Researcher: The target is a zinc ribbon domain-containing protein from Nocardioides, possibly one domain of it: MTDREVWAEAAYKILGGVAGNYHAVVEYSQLGDEIQALSGVTTTRPVRSWIGSTLELVADRCVTEGIPPLTALVVRKDTGMVGETYDVVLTAIGADLIPDVMQREKHAAQSRLQCYQWANAEGLPPDGGRAALAPRLAASTARHAKLNPAPAKVCPKCNMALLPTGVCDSCY

The starting design is a 71-residue minibinder: NPSPEEEALAAIARIEAVPDRRLRARVYRVEYREAYASPKGRELYSPEFRAEMERRYRAEMRRSGLKPANQ

Where do they meet?

Modeller: Mostly along the binder's second helix. Its Leu23 rests against target Glu34, Val27 against target Lys13, Ile14 and Leu38, and Val30 against target Gly16. Salt bridges join binder Arg26 to target Glu34 and binder Glu31 to target Lys13. In the preceding loop, Val18 touches target Leu38, and Asp20 lies near the like-charged target Glu34. All structures and binding outcomes here are computed, not measured.

Researcher: Each step changes the best binder so far, the reference. Does Glu34→Asp/Ala69→Leu compromise recognition of the target?

Modeller: No, predicted recognition is about the same, so the reference stays. The binder's own Glu34, on helix 2, grazes target Tyr12 and Trp118, while the shorter aspartate holds no contact. Loop position 69 stays free. Binder Arg29 gains hydrogen bonds to target Gly17 and Asn21, and binder Lys67 meets target Glu122, without net benefit.

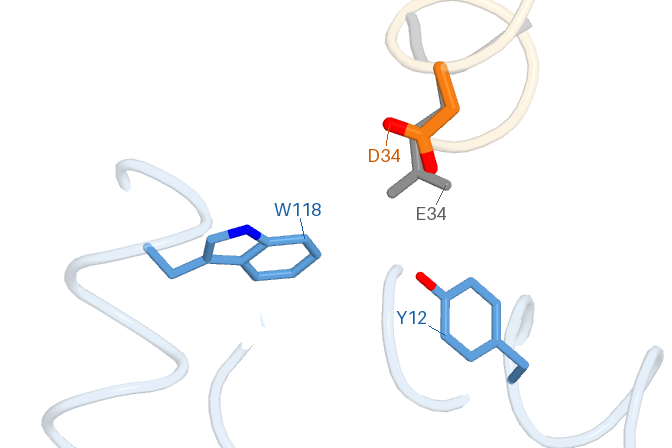
Binder Glu34→Asp beside target Tyr12 and Trp118, with the old side chain gray, the new one orange and target residues blue. Only one of the repeated predictions is pictured each time, with dashes for its possible hydrogen bonds; the description keeps to bonds found in a majority of the models.

Researcher: Would Val18→Tyr/Arg26→Lys be considered affinity-maturing?

Modeller: No, predicted affinity erodes sharply, and the variant has no reliable placement. Tyrosine may crowd target Leu38, and lysine may pair with target Glu34 less well than arginine, but the effects cannot be separated.

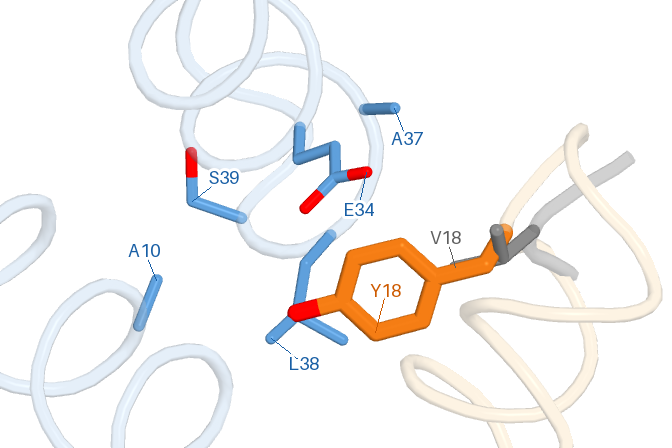
Val18→Tyr laid onto the reference pose, near target Glu34, Ala37 and Leu38.

Researcher: Will the target be bound less tightly after Val18→Ala/Leu23→His?

Modeller: Yes, far less tightly in the prediction, with no dependable pose. Alanine offers target Leu38 less surface, and histidine puts a polar ring where leucine lay against target Glu34. Either could undermine the packing.

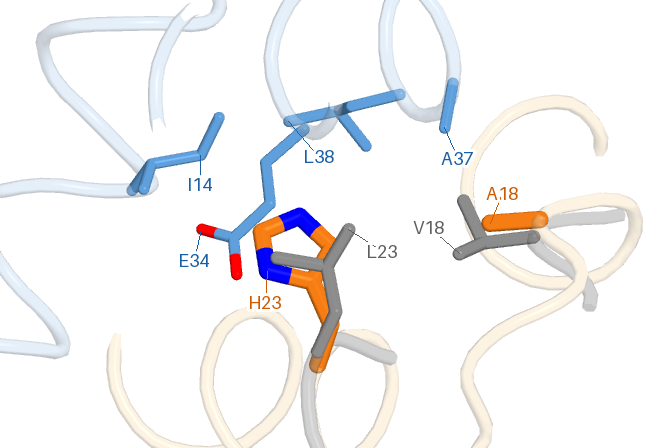
Val18→Ala/Leu23→His laid onto the reference pose, near target Ile14, Glu34 and Leu38.

Researcher: Does Glu7→Ala/Arg21→Pro compromise recognition?

Modeller: No, modelled recognition is essentially unaffected, and neither change is kept. Positions 7, on helix 1, and 21, on helix 2, make no lasting target contact before or after. Proline is probably tolerated because it sits where the helix begins.

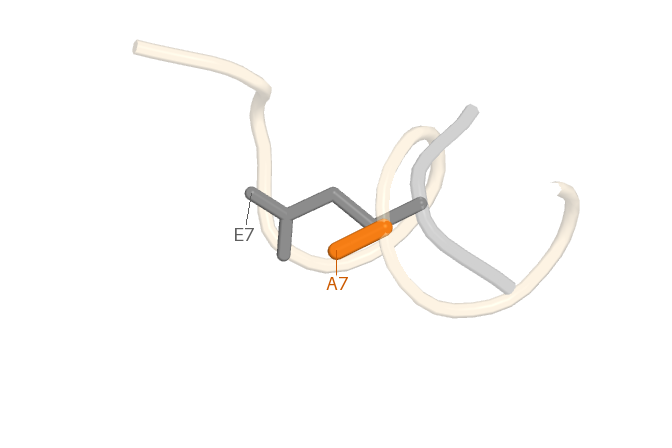
Glu7→Ala, with no target residue close enough to draw.

Researcher: Would Arg14→Leu/Leu23→Phe mature affinity?

Modeller: No, computed affinity falls steeply, and the binder's placement becomes uncertain. Arg14, on helix 1, only brushes target Leu38 and Ser39. The rigid phenylalanine may fit poorly against target Glu34, though losing the arginine could also matter.

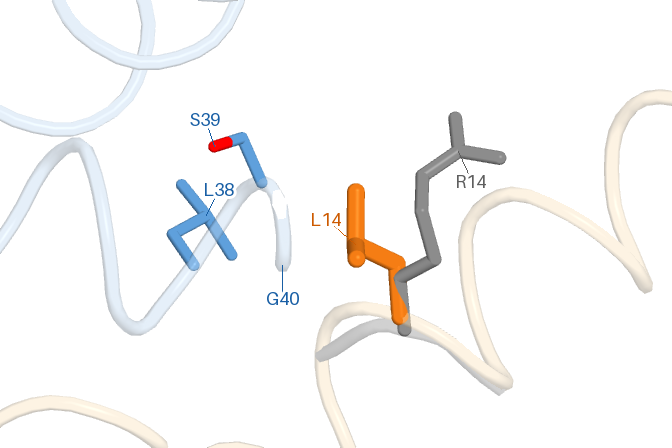
Arg14→Leu laid onto the reference pose, near target Leu38, Ser39 and Gly40.

Researcher: Will binding be looser after Ile15→Phe/Arg26→Met?

Modeller: Yes, it is predicted to be much looser, with no settled pose. Uncharged methionine cannot keep the salt bridge to target Glu34. Phenylalanine also adds bulk on helix 1, where Ile15 lightly touches target Leu38, so either may be responsible.

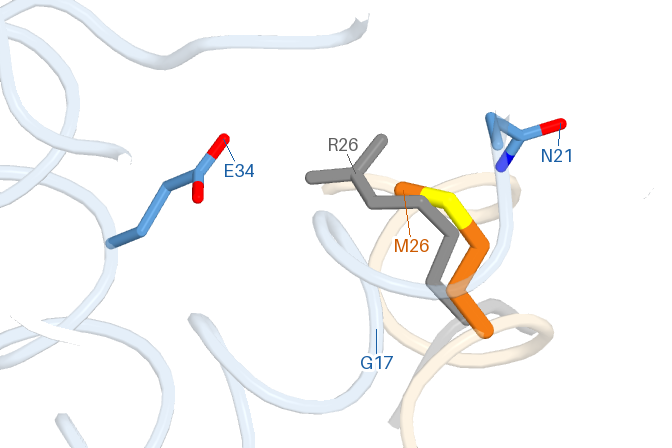
Arg26→Met laid onto the reference pose, near target Gly17, Asn21 and Glu34.

Researcher: Does Glu7→Leu/Glu48→Ala compromise recognition?

Modeller: No, predicted recognition holds level, and the reference stays. These positions, on helices 1 and 4, have no stable target contact in either form, which may explain why their charges are dispensable.

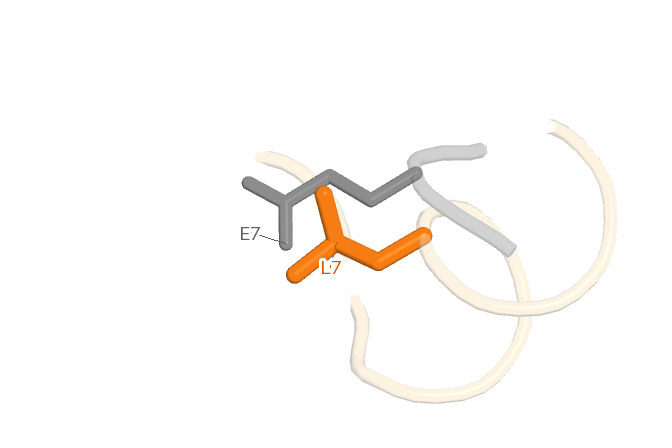
Glu7→Leu, with no target residue within drawing range.

Researcher: Would Glu31→Phe/Glu34→Lys count as affinity-maturing?

Modeller: No, expected affinity erodes badly, and no trustworthy pose emerges. Phenylalanine removes the salt bridge to target Lys13, while lysine reverses a charge near target Tyr12 and Trp118. A more positive helix face may suit this patch poorly.

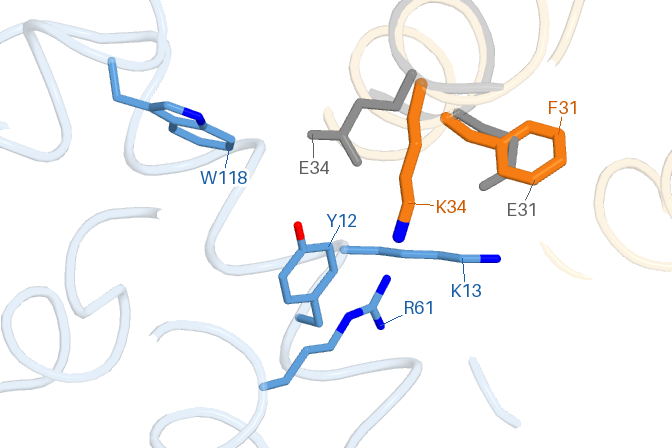
Glu31→Phe/Glu34→Lys laid onto the reference pose, near target Tyr12, Lys13, Arg61 and Trp118.

Researcher: Will the target be held less tightly after Ala69→Leu alone?

Modeller: No, about equally tightly by prediction, so it is not kept. Neither side chain at this loop position engages the target steadily.

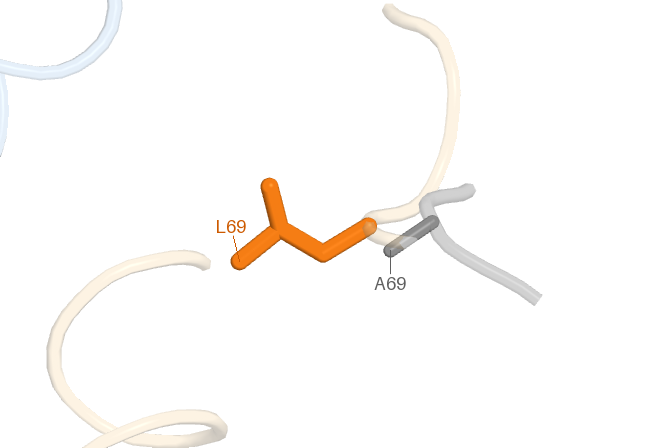
Ala69→Leu, with no target residue near enough to show.

Researcher: Does Ile15→Trp/Leu23→Arg compromise recognition?

Modeller: Yes, predicted recognition suffers severely, leaving the pose unresolved. Arginine might seem a natural partner for target Glu34, but it sacrifices leucine's nonpolar packing. Tryptophan may also be too large beside target Leu38.

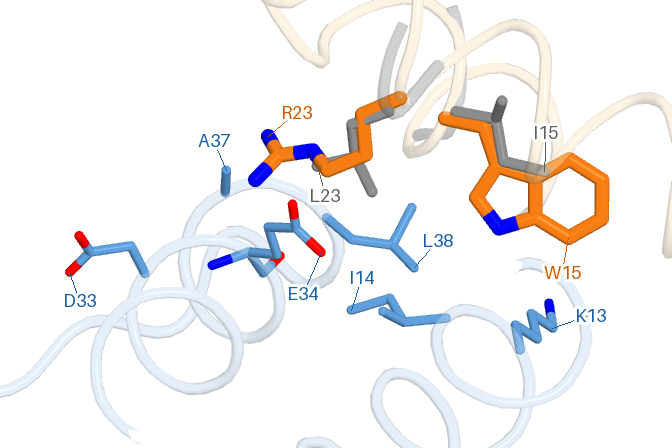
Ile15→Trp/Leu23→Arg laid onto the reference pose, near target Ile14, Glu34 and Leu38.

Researcher: Would Leu23→Lys/Glu31→Ile mature affinity?

Modeller: No, modelled affinity drops greatly, and the binder cannot be placed reliably. The pair replaces both the leucine against target Glu34 and the acidic partner of target Lys13, plausibly loosening two anchors at once.

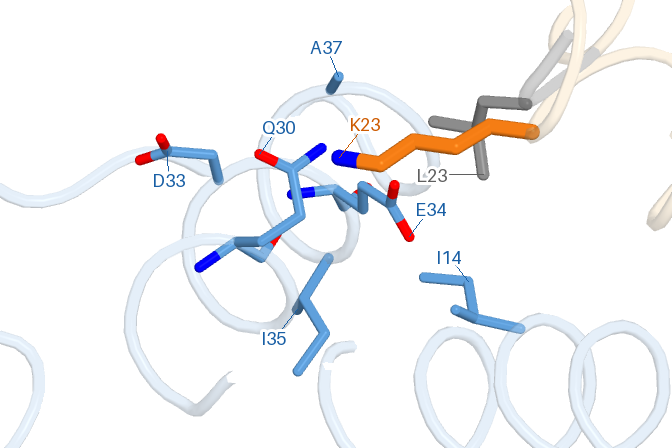
Leu23→Lys laid onto the reference pose, near target Ile14, Glu34 and Ala37.

Researcher: Will the target be bound less tightly after Val30→Ala?

Modeller: No, more tightly in the prediction, and this becomes the reference. Alanine still rests on target Gly16. Glycine has no side chain, so a smaller partner may let the helices settle closer. Binder Arg29 now lies against target Gly20 and hydrogen-bonds to its backbone and to target Asn21, although binder Glu31 loses its bridge to target Lys13.

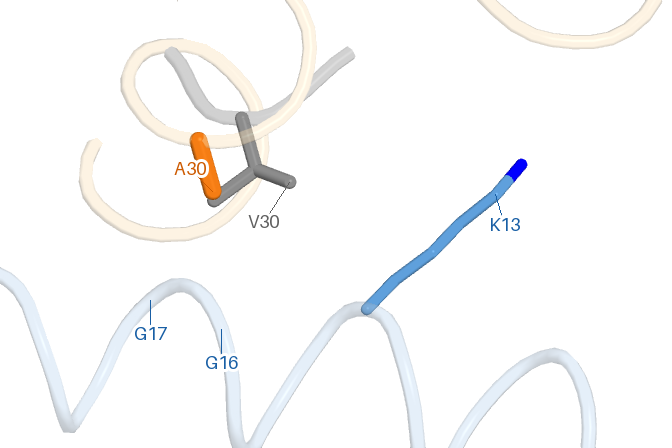
Val30→Ala beside target Lys13, Gly16 and Gly17.

Researcher: Does Arg22→Lys/Tyr28→Trp compromise recognition?

Modeller: No, predicted recognition improves, and both changes join the reference. Neither helix 2 position holds a target contact before or after, and binder Val27 loses touch with target Lys13. The contacts do not explain this gain.

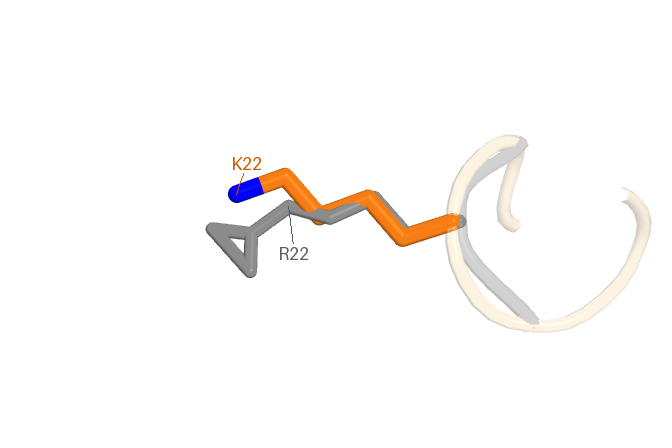
Arg22→Lys, with no target residue close enough to draw.

Researcher: Would Glu34→Asp/Leu66→Met be considered affinity-maturing?

Modeller: Yes, it matures computed affinity, and both changes carry forward. Binder Glu34 by now leans on target Trp118, and aspartate keeps that contact. Loop position 66 has no steady contact either way. Aspartate brought no gain in its earlier pairing, so the benefit could come from methionine or from the altered surroundings.

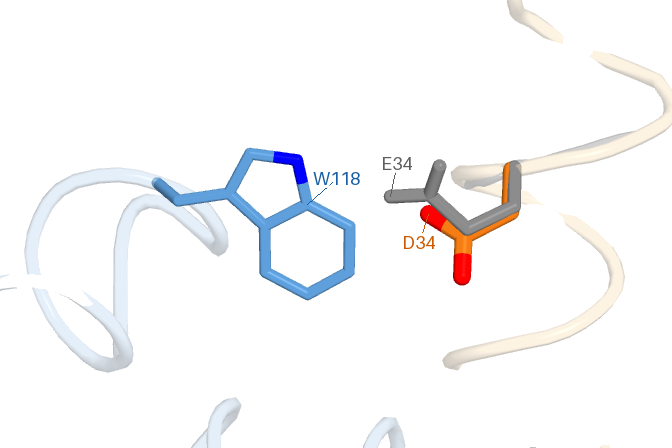
Binder Glu34→Asp beside target Trp118.

Researcher: Will binding be looser after Arg14→Lys/Val18→Arg?

Modeller: Yes, far looser by prediction, with no convincing pose. Lysine keeps the charge at a position that only skims target Leu38. Arginine in place of the compact valine against that same leucine seems the harsher change, though it is not tested alone.

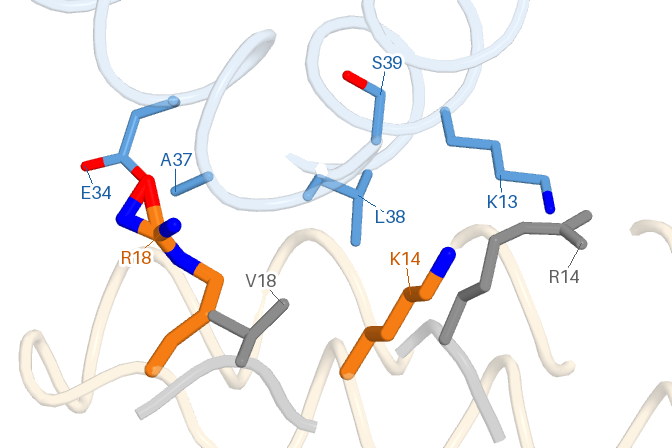
Arg14→Lys/Val18→Arg near target Glu34, Ala37, Leu38 and Ser39.

Researcher: Does Ala69→Leu compromise recognition in the current reference?

Modeller: No, modelled recognition again barely moves, and alanine stays. Neither residue finds a lasting partner on the target.

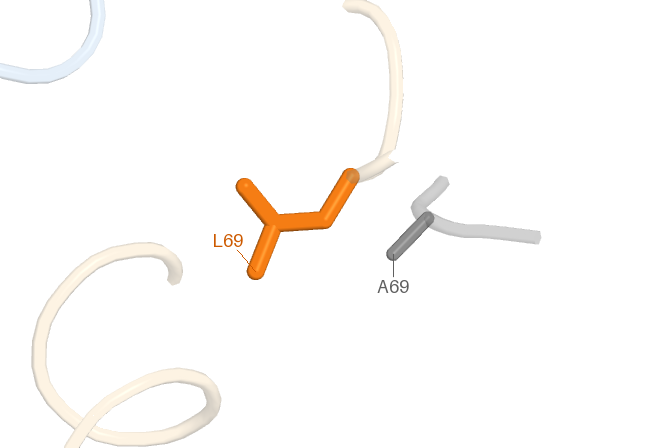
Ala69→Leu, with no target residue within drawing range.

Researcher: Would Leu23→Gln/Glu31→Val mature affinity?

Modeller: No, predicted affinity erodes heavily, and the pose becomes uncertain. In this reference, Leu23 lies against target Ile14 and Glu34, and Glu31 again bridges to target Lys13. Polar glutamine probably weakens that packing, and valine cannot form the bridge.

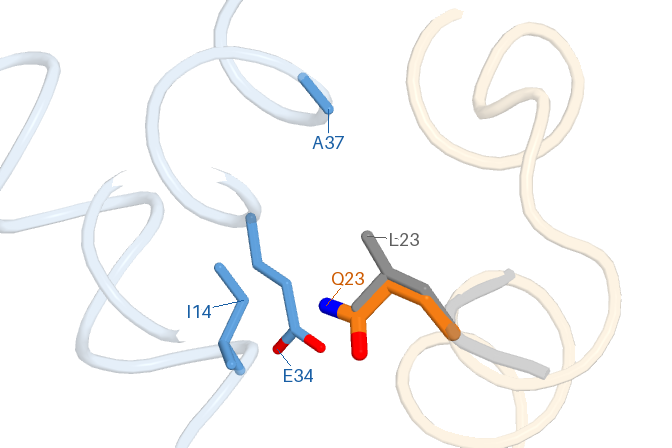
Leu23→Gln laid onto the reference pose, near target Ile14, Glu34 and Ala37.

Researcher: Which design comes out best overall?

Modeller: The one carrying Arg22→Lys/Tyr28→Trp/Val30→Ala/Glu34→Asp/Leu66→Met. It is predicted to bind far better than the start, with a confidently modelled interface. Its sequence is: NPSPEEEALAAIARIEAVPDRKLRARVWRAEYRDAYASPKGRELYSPEFRAEMERRYRAEMRRSGMKPANQ

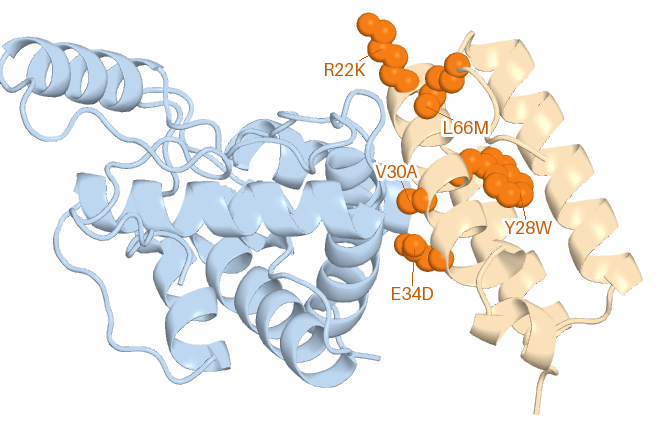
The whole final complex, with the target pale blue, the binder pale orange and side chains that differ from the start as orange spheres.

Researcher: What does this target want from a binder?

Modeller: The predictions favor moderately sized aliphatic side chains over target Ile14 and Leu38, supplied by binder Val18, Leu23 and Val27. Alongside them sit two charge pairs, binder Arg26 with target Glu34 and binder Glu31 with target Lys13. Facing target Gly16, they favor a small alanine at binder position 30, the only gain traced to a single change.

Other helix 2 residues extend the interface. Binder Arg29 hydrogen-bonds to target Asn21 and the Gly20 backbone, and forms a salt bridge with target Glu122. Binder Arg33 hydrogen-bonds to the backbone of target Gly16 and lies against target Trp118 and Ala119, while binder Asp34 also touches that tryptophan. Val27, Arg29 and Arg33 are never varied, so their case rests on contacts alone.

The predictions disfavor polar, charged or aromatic replacements for binder Leu23, shrinking or enlarging Val18, aromatic bulk at position 15, and replacing Arg26 or Glu31. Each warning comes from paired changes, so individual blame remains an inference. The changes tried at binder positions 7, 21, 48 and 69 make little predicted difference.